# Reviewing a nanobody interface with a Jeotgalicoccus cupin

The target was a cupin domain protein from Jeotgalicoccus, and the sequence used may represent only one domain of it. The binder was a nanobody (VHH) of 118 residues.

Target sequence: MIINPEETIELKNRFDGKGSIFSTSYIKEDDFEGIRKVLEIELEPHASIGYHQHIDEGEIYHIIEGKGEFQDSDGTFKPVSKGDCCVITKGQSHGLVNTEDKPLKIVAIIF

Starting nanobody: EVQLVESGGGLVQAGGSLRLSCAASGSTLIFLVRRWYRQAPGKQRELVASITISGRIEYVDSVKGRFTISRDNAENTLYLQMNSLKPEDTAVYYCWDLYLGAGVTEYWGQGTQVTVSS

A model of the two together, with the target as the first chain:
């Protein structure tokens, strides 16, 4: 099965973050068991996804292009770059900052 | 409001050194990224050095080994130690911060002139 992406949408100030991110959905809630969402997200230079909590789900950010700072479940910032995989589980919080003058691209998986 | 004030610029001979400072005003400041940029006459502003909250440091190739970015988080102050200065380092130097408060905001300093004579 090959999945066609949905239309890319612009989200401004996501979770009280900075600037614009561009989200493209591939898998939505109820499409499959065990996976809730699969998204490709592009953060503009210096844009961010604000620190926020996931209640009954986990989330993975897989960095596919660029560099940034991942705000982990303990609230600390950790450097991330292409190839890094950032994971939080139920009840945990996370955020992501594009620290560069170039786009930061991720695949986000909610489970 | 955060305000950034650069200092430490001036006239120096080639081969000399300068230390730039960028003091940030405000209480309880969280800096996601702090940078030095420079702009020479007739040129575009370019990144010189960057330090992230986790301590990741990057430099433009032309200053590697000569310039050192550092910070004093207790004093909310960013530094640029510039050694082995060359005439091509002549520019207005700006500090830039990506600050985390209620949201994420960027701030620019007003700049400090560095002039390197041959």
């Amino acid at each position: 099965m090959i999945i066609n992406p949905e239309e890319t949408i612009e989200l401004k100030n996501r979770f009280d973050g900075k600037g614009s991110i561009f989200s493209t959905s591939y898998i939505k809630e109820d499409d499959f068991e065990g996976i809730r969402k699969v998204l490709e997200i592009e953060l503009e230079p210096h844009a961010s996804i604000g620190y926020h909590q996931h209640i009954d789900e986990g989330e993975i950010y897989h960095i596919i292009e660029g560099k940034g700072e991942f705000q982990d479940s303990d609230g600390t910032f950790k450097p991330v770059s292409k190839g890094d995989c950032c994971v939080i589980t139920k009840g945990q919080s996370h955020g992501l900052v594009n620290t560069e003058d170039k786009p930061l691209k991720i695949v986000a998986i909610i489970f | 409001e955060v305000q950034l004030v650069e200092s430490g610029g001036g006239l120096v001979q080639a081969g000399g050194s300068l230390r730039l400072s960028c003091a940030a005003s405000g209480s309880t400041l969280i800096f996601l990224v702090r940078r030095w940029y420079r702009q020479a006459p007739g040129k575009q502003r370019e990144l010189v050095a960057s330090i992230t909250i986790s301590g990741r440091i990057e430099y433009v190739d032309s200053v590697k080994g000569r310039f050192t970015i550092s910070r004093d988080n207790a004093e909310n102050t960013l530094y640029l130690q510039m050694n082995s200065l060359k005439p091509e380092d002549t520019a207005v130097y700006y500090c830039w911060d990506l600050y985390l408060g209620a949201g994420v905001t960027e701030y620019w300093g007003q700049g400090t002139q560095v002039t390197v004579s041959s």

The target's site combined strand residues, including His46, Lys67, Glu69, Phe77, Pro79 and Val97, with loop residues such as Lys18, Thr99, Glu100 and Asp101. Numbering is sequential along each chain and follows no antibody scheme.

All structures and binding changes were computed, and none was confirmed by measurement. Each variant was built from and compared with the reference, meaning the best design up to that point. Replacements were always in the nanobody.

## 1. I53A and L98G

In CDR2, Ile53 packed against the target's Glu69 and Phe77, while Leu98 in CDR3 lay against target Lys18. Predicted affinity decreased when both were shortened. The variant had no reliable pose. Lost nonpolar packing was a plausible cause, though the two replacements could not be judged separately.

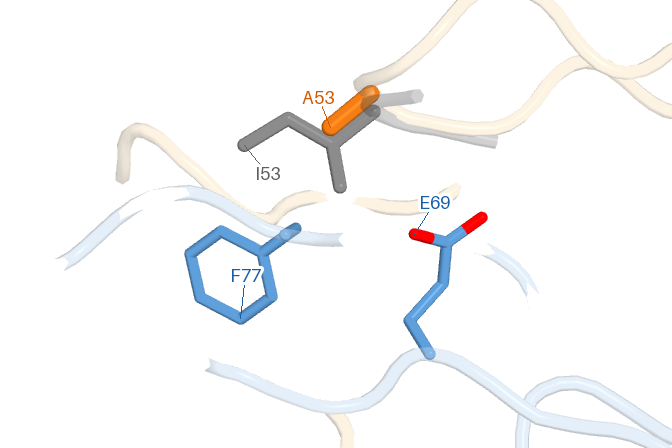
I53A laid onto the reference pose near target Glu69 and Phe77, with the old side chain gray, the new one orange and target residues blue. These views use one predicted model apiece and draw its polar contacts as dashes; the text follows the consensus of the predictions, so the two can differ.

## 2. V33H and T105Y

Val33 in CDR1 rested on the target's Thr99, and Thr105 in CDR3 had no consistent target contact. With rings at both positions, computed binding went down. The complex could not be modelled with confidence. Histidine may have been too polar or rigid beside Thr99, but the tyrosine could also have been responsible.

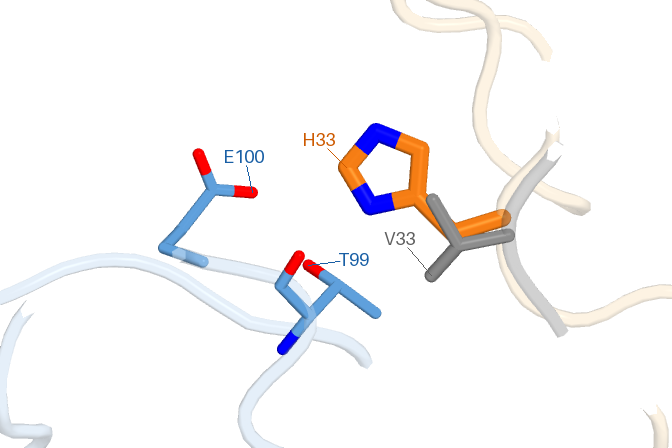
V33H beside target Thr99 and Glu100.

## 3. L32Y and R56Q

Leu32 in CDR1 covered the target's Phe77 and Val97. Arg56 in CDR2 only grazed target Lys67, Gly68, Pro79 and Val80. The pair decreased predicted affinity and left the binding geometry uncertain. Tyrosine may have fitted the hydrophobic patch poorly, while glutamine removed a positive charge near an acidic part of the site.

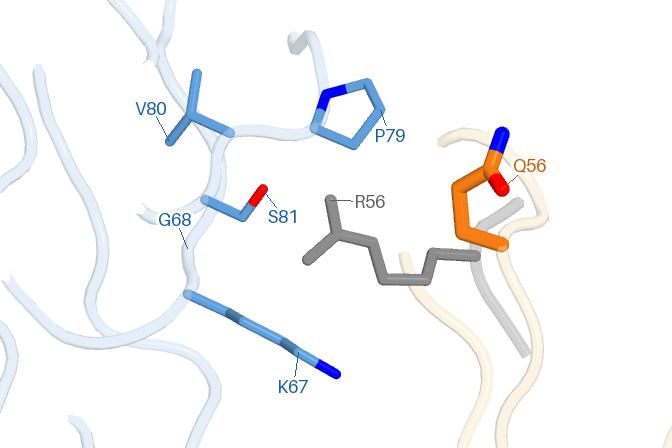
R56Q laid onto the reference pose near target Lys67, Gly68, Pro79 and Val80.

## 4. L100K and V104L

Both positions were in CDR3, where Leu100 brushed the target's Phe77 and Val104 packed against target Lys18. Computed binding went down, and no dependable pose emerged. A charge beside an aromatic patch might have been unfavorable, as might a longer side chain against Lys18.

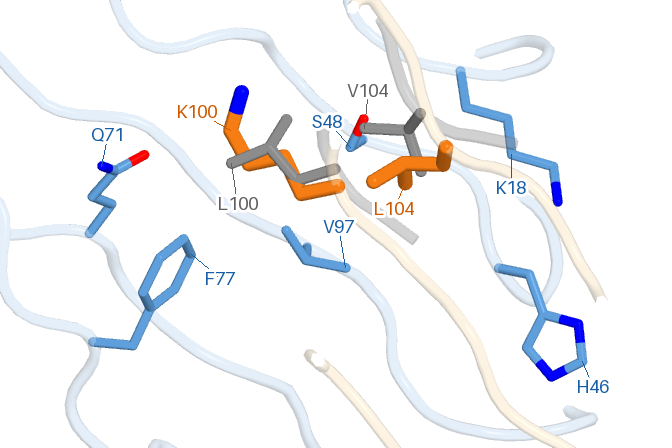
V104L and L100K with target residues including Lys18, Ser48, Phe77 and Val97.

## 5. I53V and E106D

Ile53 sat against the target's Glu69 and Phe77, and Glu106 in CDR3 packed on target Lys18 and formed a salt bridge with it. Each replacement removed one carbon. Predicted affinity increased, and this variant became the reference.

Val53 and Asp106 kept their predecessors' contacts. The shorter side chains may have fitted more snugly while retaining the same chemistry, although neither was tested alone.

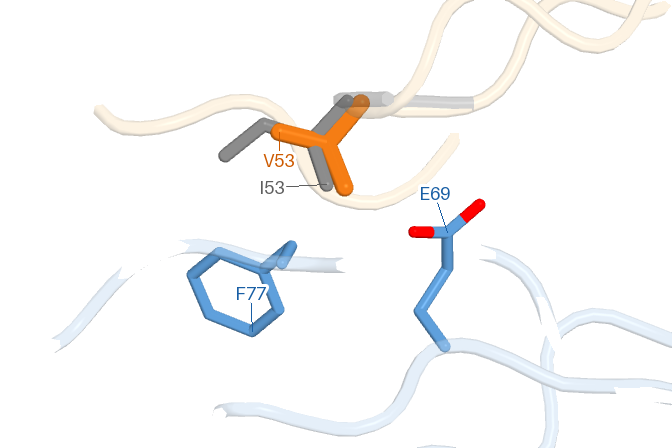
I53V next to target Glu69 and Phe77.

## 6. R35Y and R56Y

Arg35 in CDR1 hydrogen-bonded to the target's His46 and Thr99 backbone and formed a salt bridge with Asp101. In the new reference, Arg56 packed against target Lys67, hydrogen-bonded to Thr99 and paired with Glu100. Computed binding went down sharply with the two tyrosines. No trustworthy pose remained, probably because neutral rings could not replace the arginines' charge pairing with the acidic loop.

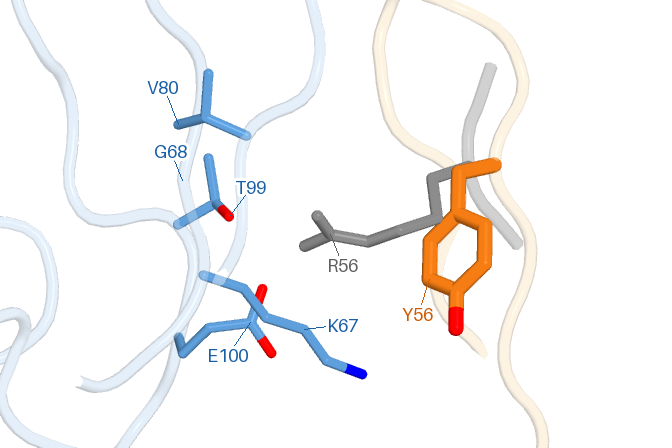
R56Y laid onto the reference pose near target Lys67, Thr99 and Glu100.

## 7. S54K

Ser54 in CDR2 hydrogen-bonded to the target's Glu69 and lay against Pro79. This single replacement caused a large decrease in predicted affinity, and the nanobody could no longer be placed reliably. Although lysine could in principle pair with glutamate, the position apparently suited a short hydroxyl better than a long charged chain.

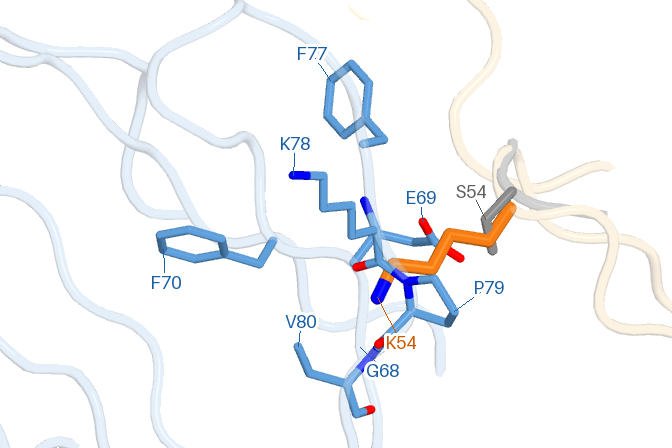
S54K laid onto the reference pose near target Glu69, Phe77 and Pro79.

## 8. Y99V

The nanobody's Tyr99, in CDR3, made no persistent contact with the target. With valine there, computed binding went up substantially, and the replacement was carried forward.

Val99 had no lasting target contact either, so the contacts did not explain the gain. An indirect effect on the shape of CDR3 was one possibility.

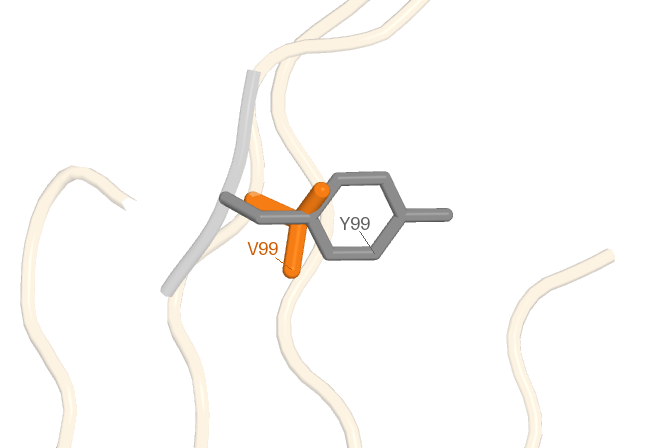
Y99V, with no target residue close enough to be drawn.

## 9. V33P and S54G

Val33 packed against the target's Thr99, while Ser54 met target Glu69 and Pro79. Predicted affinity decreased greatly, with no well-defined pose. Glycine removed the hydroxyl that had bonded to Glu69, and proline may have distorted the CDR1 backbone. Either could have accounted for the loss.

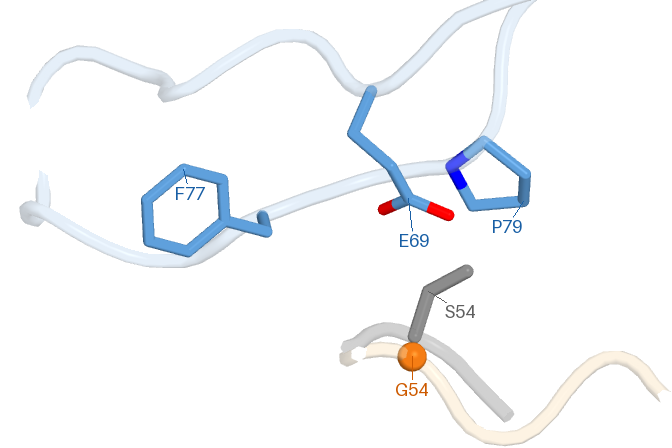
S54G laid onto the reference pose near target Glu69, Phe77 and Pro79.

## 10. V104I and D106Y

Both original residues met the target's Lys18, Val104 through packing and Asp106 through a salt bridge. Computed binding went down steeply, and the modelled arrangement was unreliable. Tyrosine could not supply the negative charge, which offered the simplest explanation, though the larger isoleucine may have contributed.

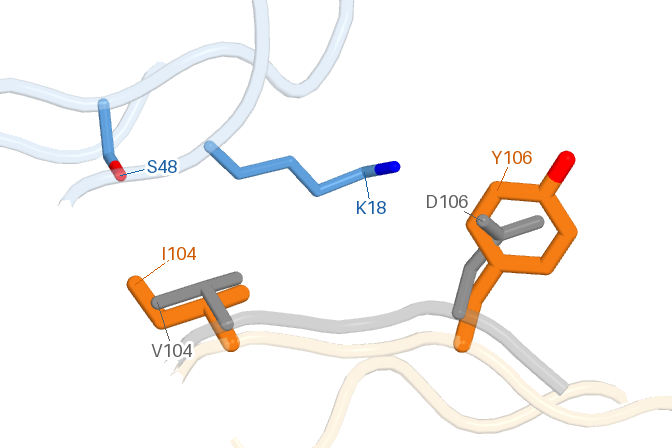
V104I and D106Y near target Lys18 and Ser48.

## 11. V33T and D106Q

Val33 provided nonpolar contact with the target's Thr99, and Asp106 balanced the charge of target Lys18. A large decrease in predicted affinity followed, again without a credible pose. Like the preceding variant, this one lacked the acid at 106, suggesting that the salt bridge mattered. However, threonine also made position 33 more polar.

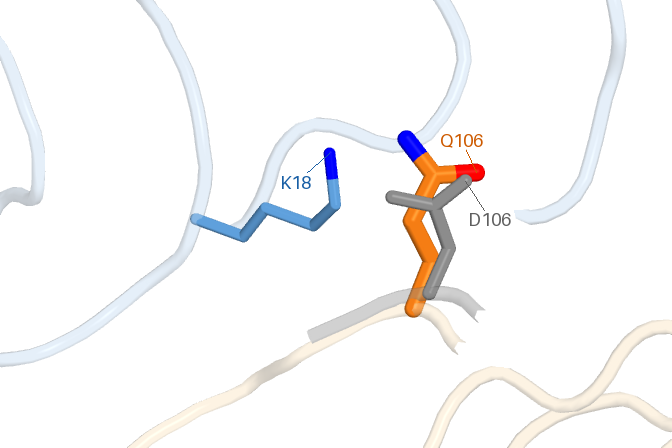
D106Q beside target Lys18.

## 12. V33I and V104A

These valines rested on the target's Thr99 and Lys18, respectively. Enlarging the first and shrinking the second made computed binding go down.

Ile33 kept the Thr99 contact and also reached target His46, while Ala104 still touched Lys18. Alanine may have covered the lysine less well, or isoleucine may have crowded its surroundings. An added contact evidently did not guarantee a better prediction.

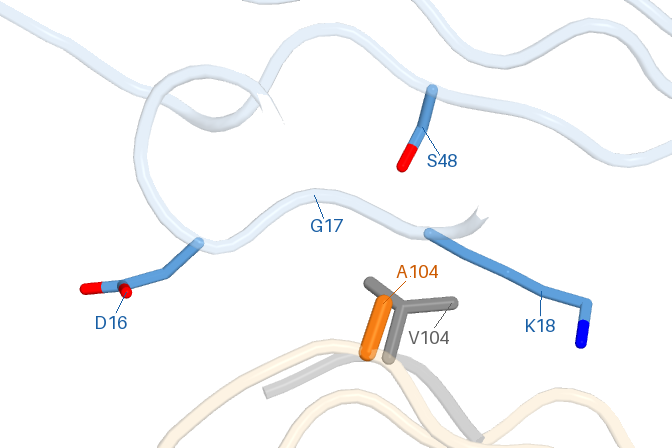
V104A near target Asp16, Gly17, Lys18 and Ser48.

## 13. V33L and T105N

Val33 lay on the target's Thr99, whereas Thr105 had no stable partner on the target. Predicted affinity increased, making this variant the reference.

Leu33 still packed against Thr99, and Asn105 lightly touched target Lys18. Leucine, which branches farther from the backbone than valine or isoleucine, may have filled the space more comfortably. Its contribution could not be separated from that of asparagine.

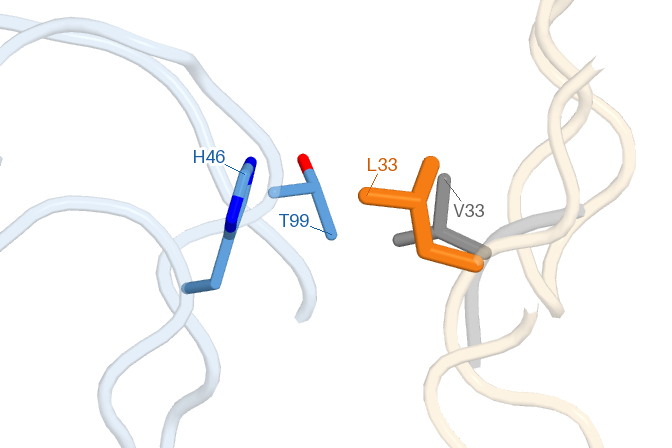
V33L near target His46 and Thr99.

## 14. L32T and T52V

Leu32 packed against the target's Phe77 and Val97. Thr52 in CDR2 hydrogen-bonded to target Glu69 and packed against both it and Thr99. Computed binding went down by a wide margin, leaving no convincing pose. Both replacements plausibly mismatched their surroundings: threonine offered less nonpolar surface to the hydrophobic patch, and valine lacked the hydroxyl for Glu69.

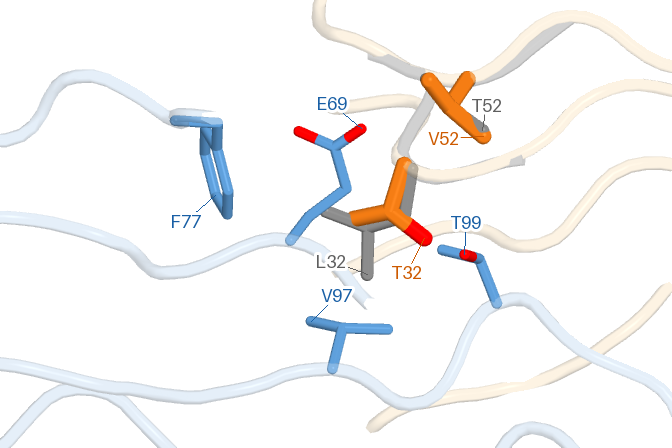
T52V and L32T laid onto the reference pose near target Glu69, Phe77, Val97 and Thr99.

## 15. S54K and L98V

Ser54 bonded to the target's Glu69 beside Pro79, and Leu98 leaned on target Lys18. Predicted affinity decreased sharply, and the pose was uncertain. S54K had already produced a large drop by itself, so this result said little about valine at 98.

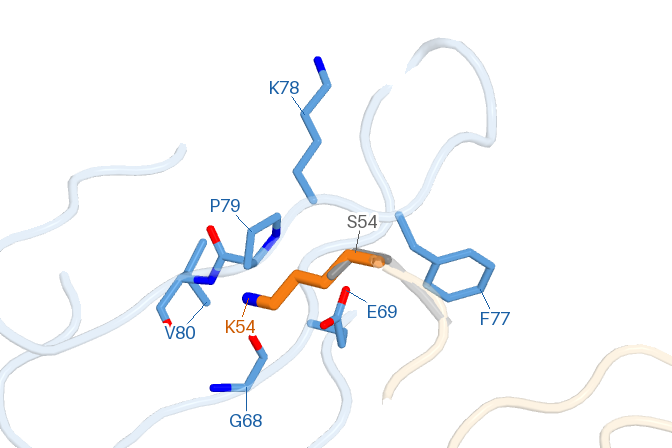
S54K laid onto the reference pose near target Glu69, Lys78 and Pro79.

## 16. L32D and R56L

Leu32 contacted the target's Phe77 and Val97. Arg56 packed against target Lys67, hydrogen-bonded to Thr99 and by now formed salt bridges with Glu69 and Glu100. Computed binding went far down, and no placement could be trusted. The pair put a charge at the hydrophobic patch and a hydrocarbon among the acids, both probably unfavorable.

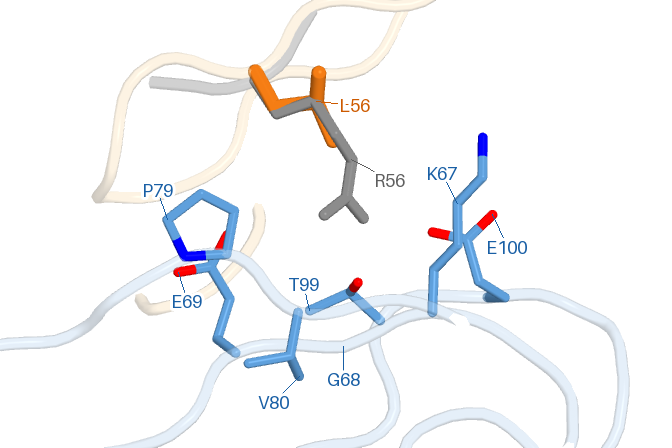
R56L laid onto the reference pose near target Lys67, Glu69, Thr99 and Glu100.

## 17. I30P and L100M

Ile30 in CDR1 packed against the target's Phe77, which Leu100 only skimmed. With these replacements, predicted affinity decreased.

Met100 now packed on Phe77, but Pro30 had no steady target contact, and Asp106 lost its packing against target Lys18. The methionine's gain apparently did not offset those losses.

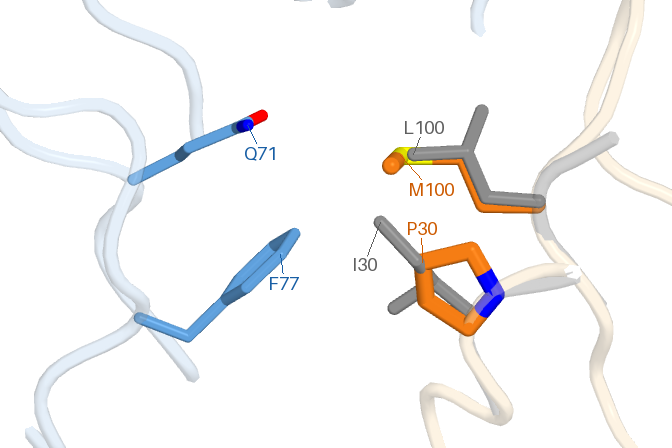
L100M and I30P near target Gln71 and Phe77.

## The resulting design and the target's preferences

The best design was variant 13, which carried V33L, I53V, Y99V, T105N and E106D. Its predicted affinity was far higher than that of the starting nanobody, and its interface was modelled with confidence.

Final nanobody: EVQLVESGGGLVQAGGSLRLSCAASGSTLIFLLRRWYRQAPGKQRELVASITVSGRIEYVDSVKGRFTISRDNAENTLYLQMNSLKPEDTAVYYCWDLVLGAGVNDYWGQGTQVTVSS

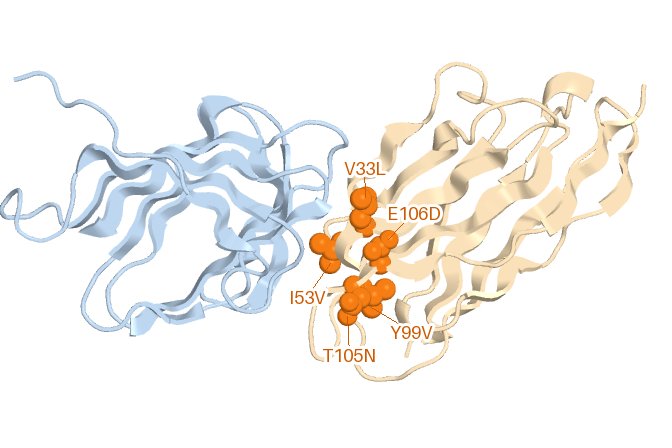
The final complex, with the target pale blue, the nanobody pale orange and side chains that differ from the start shown as orange spheres.

The predictions favored nonpolar side chains at nanobody positions 30, 32 and 53 against the target's Phe77, with Leu32 also covering Val97. Leu33 suited target Thr99, and Trp96, which was never varied, packed against target His46.

The favored polar arrangement placed small hydroxyl residues at 52 and 54 for target Glu69, Arg35 toward His46, Thr99 and Asp101, and Arg56 toward Glu69, Thr99 and Glu100. The nanobody's Glu58 paired with target Lys67 but sat near the like charge of Glu100, and it too went untested. Around target Lys18, the predictions favored an acid at 106 with packing from Leu98 and Val104. Away from direct contact, valine was strongly preferred to tyrosine at 99.

The predictions argued against lysine at 54 most directly. Evidence from paired replacements also discouraged removing the arginines, the hydroxyls facing Glu69 or the acid at 106, putting polar residues at 32, and introducing proline at 30 or 33.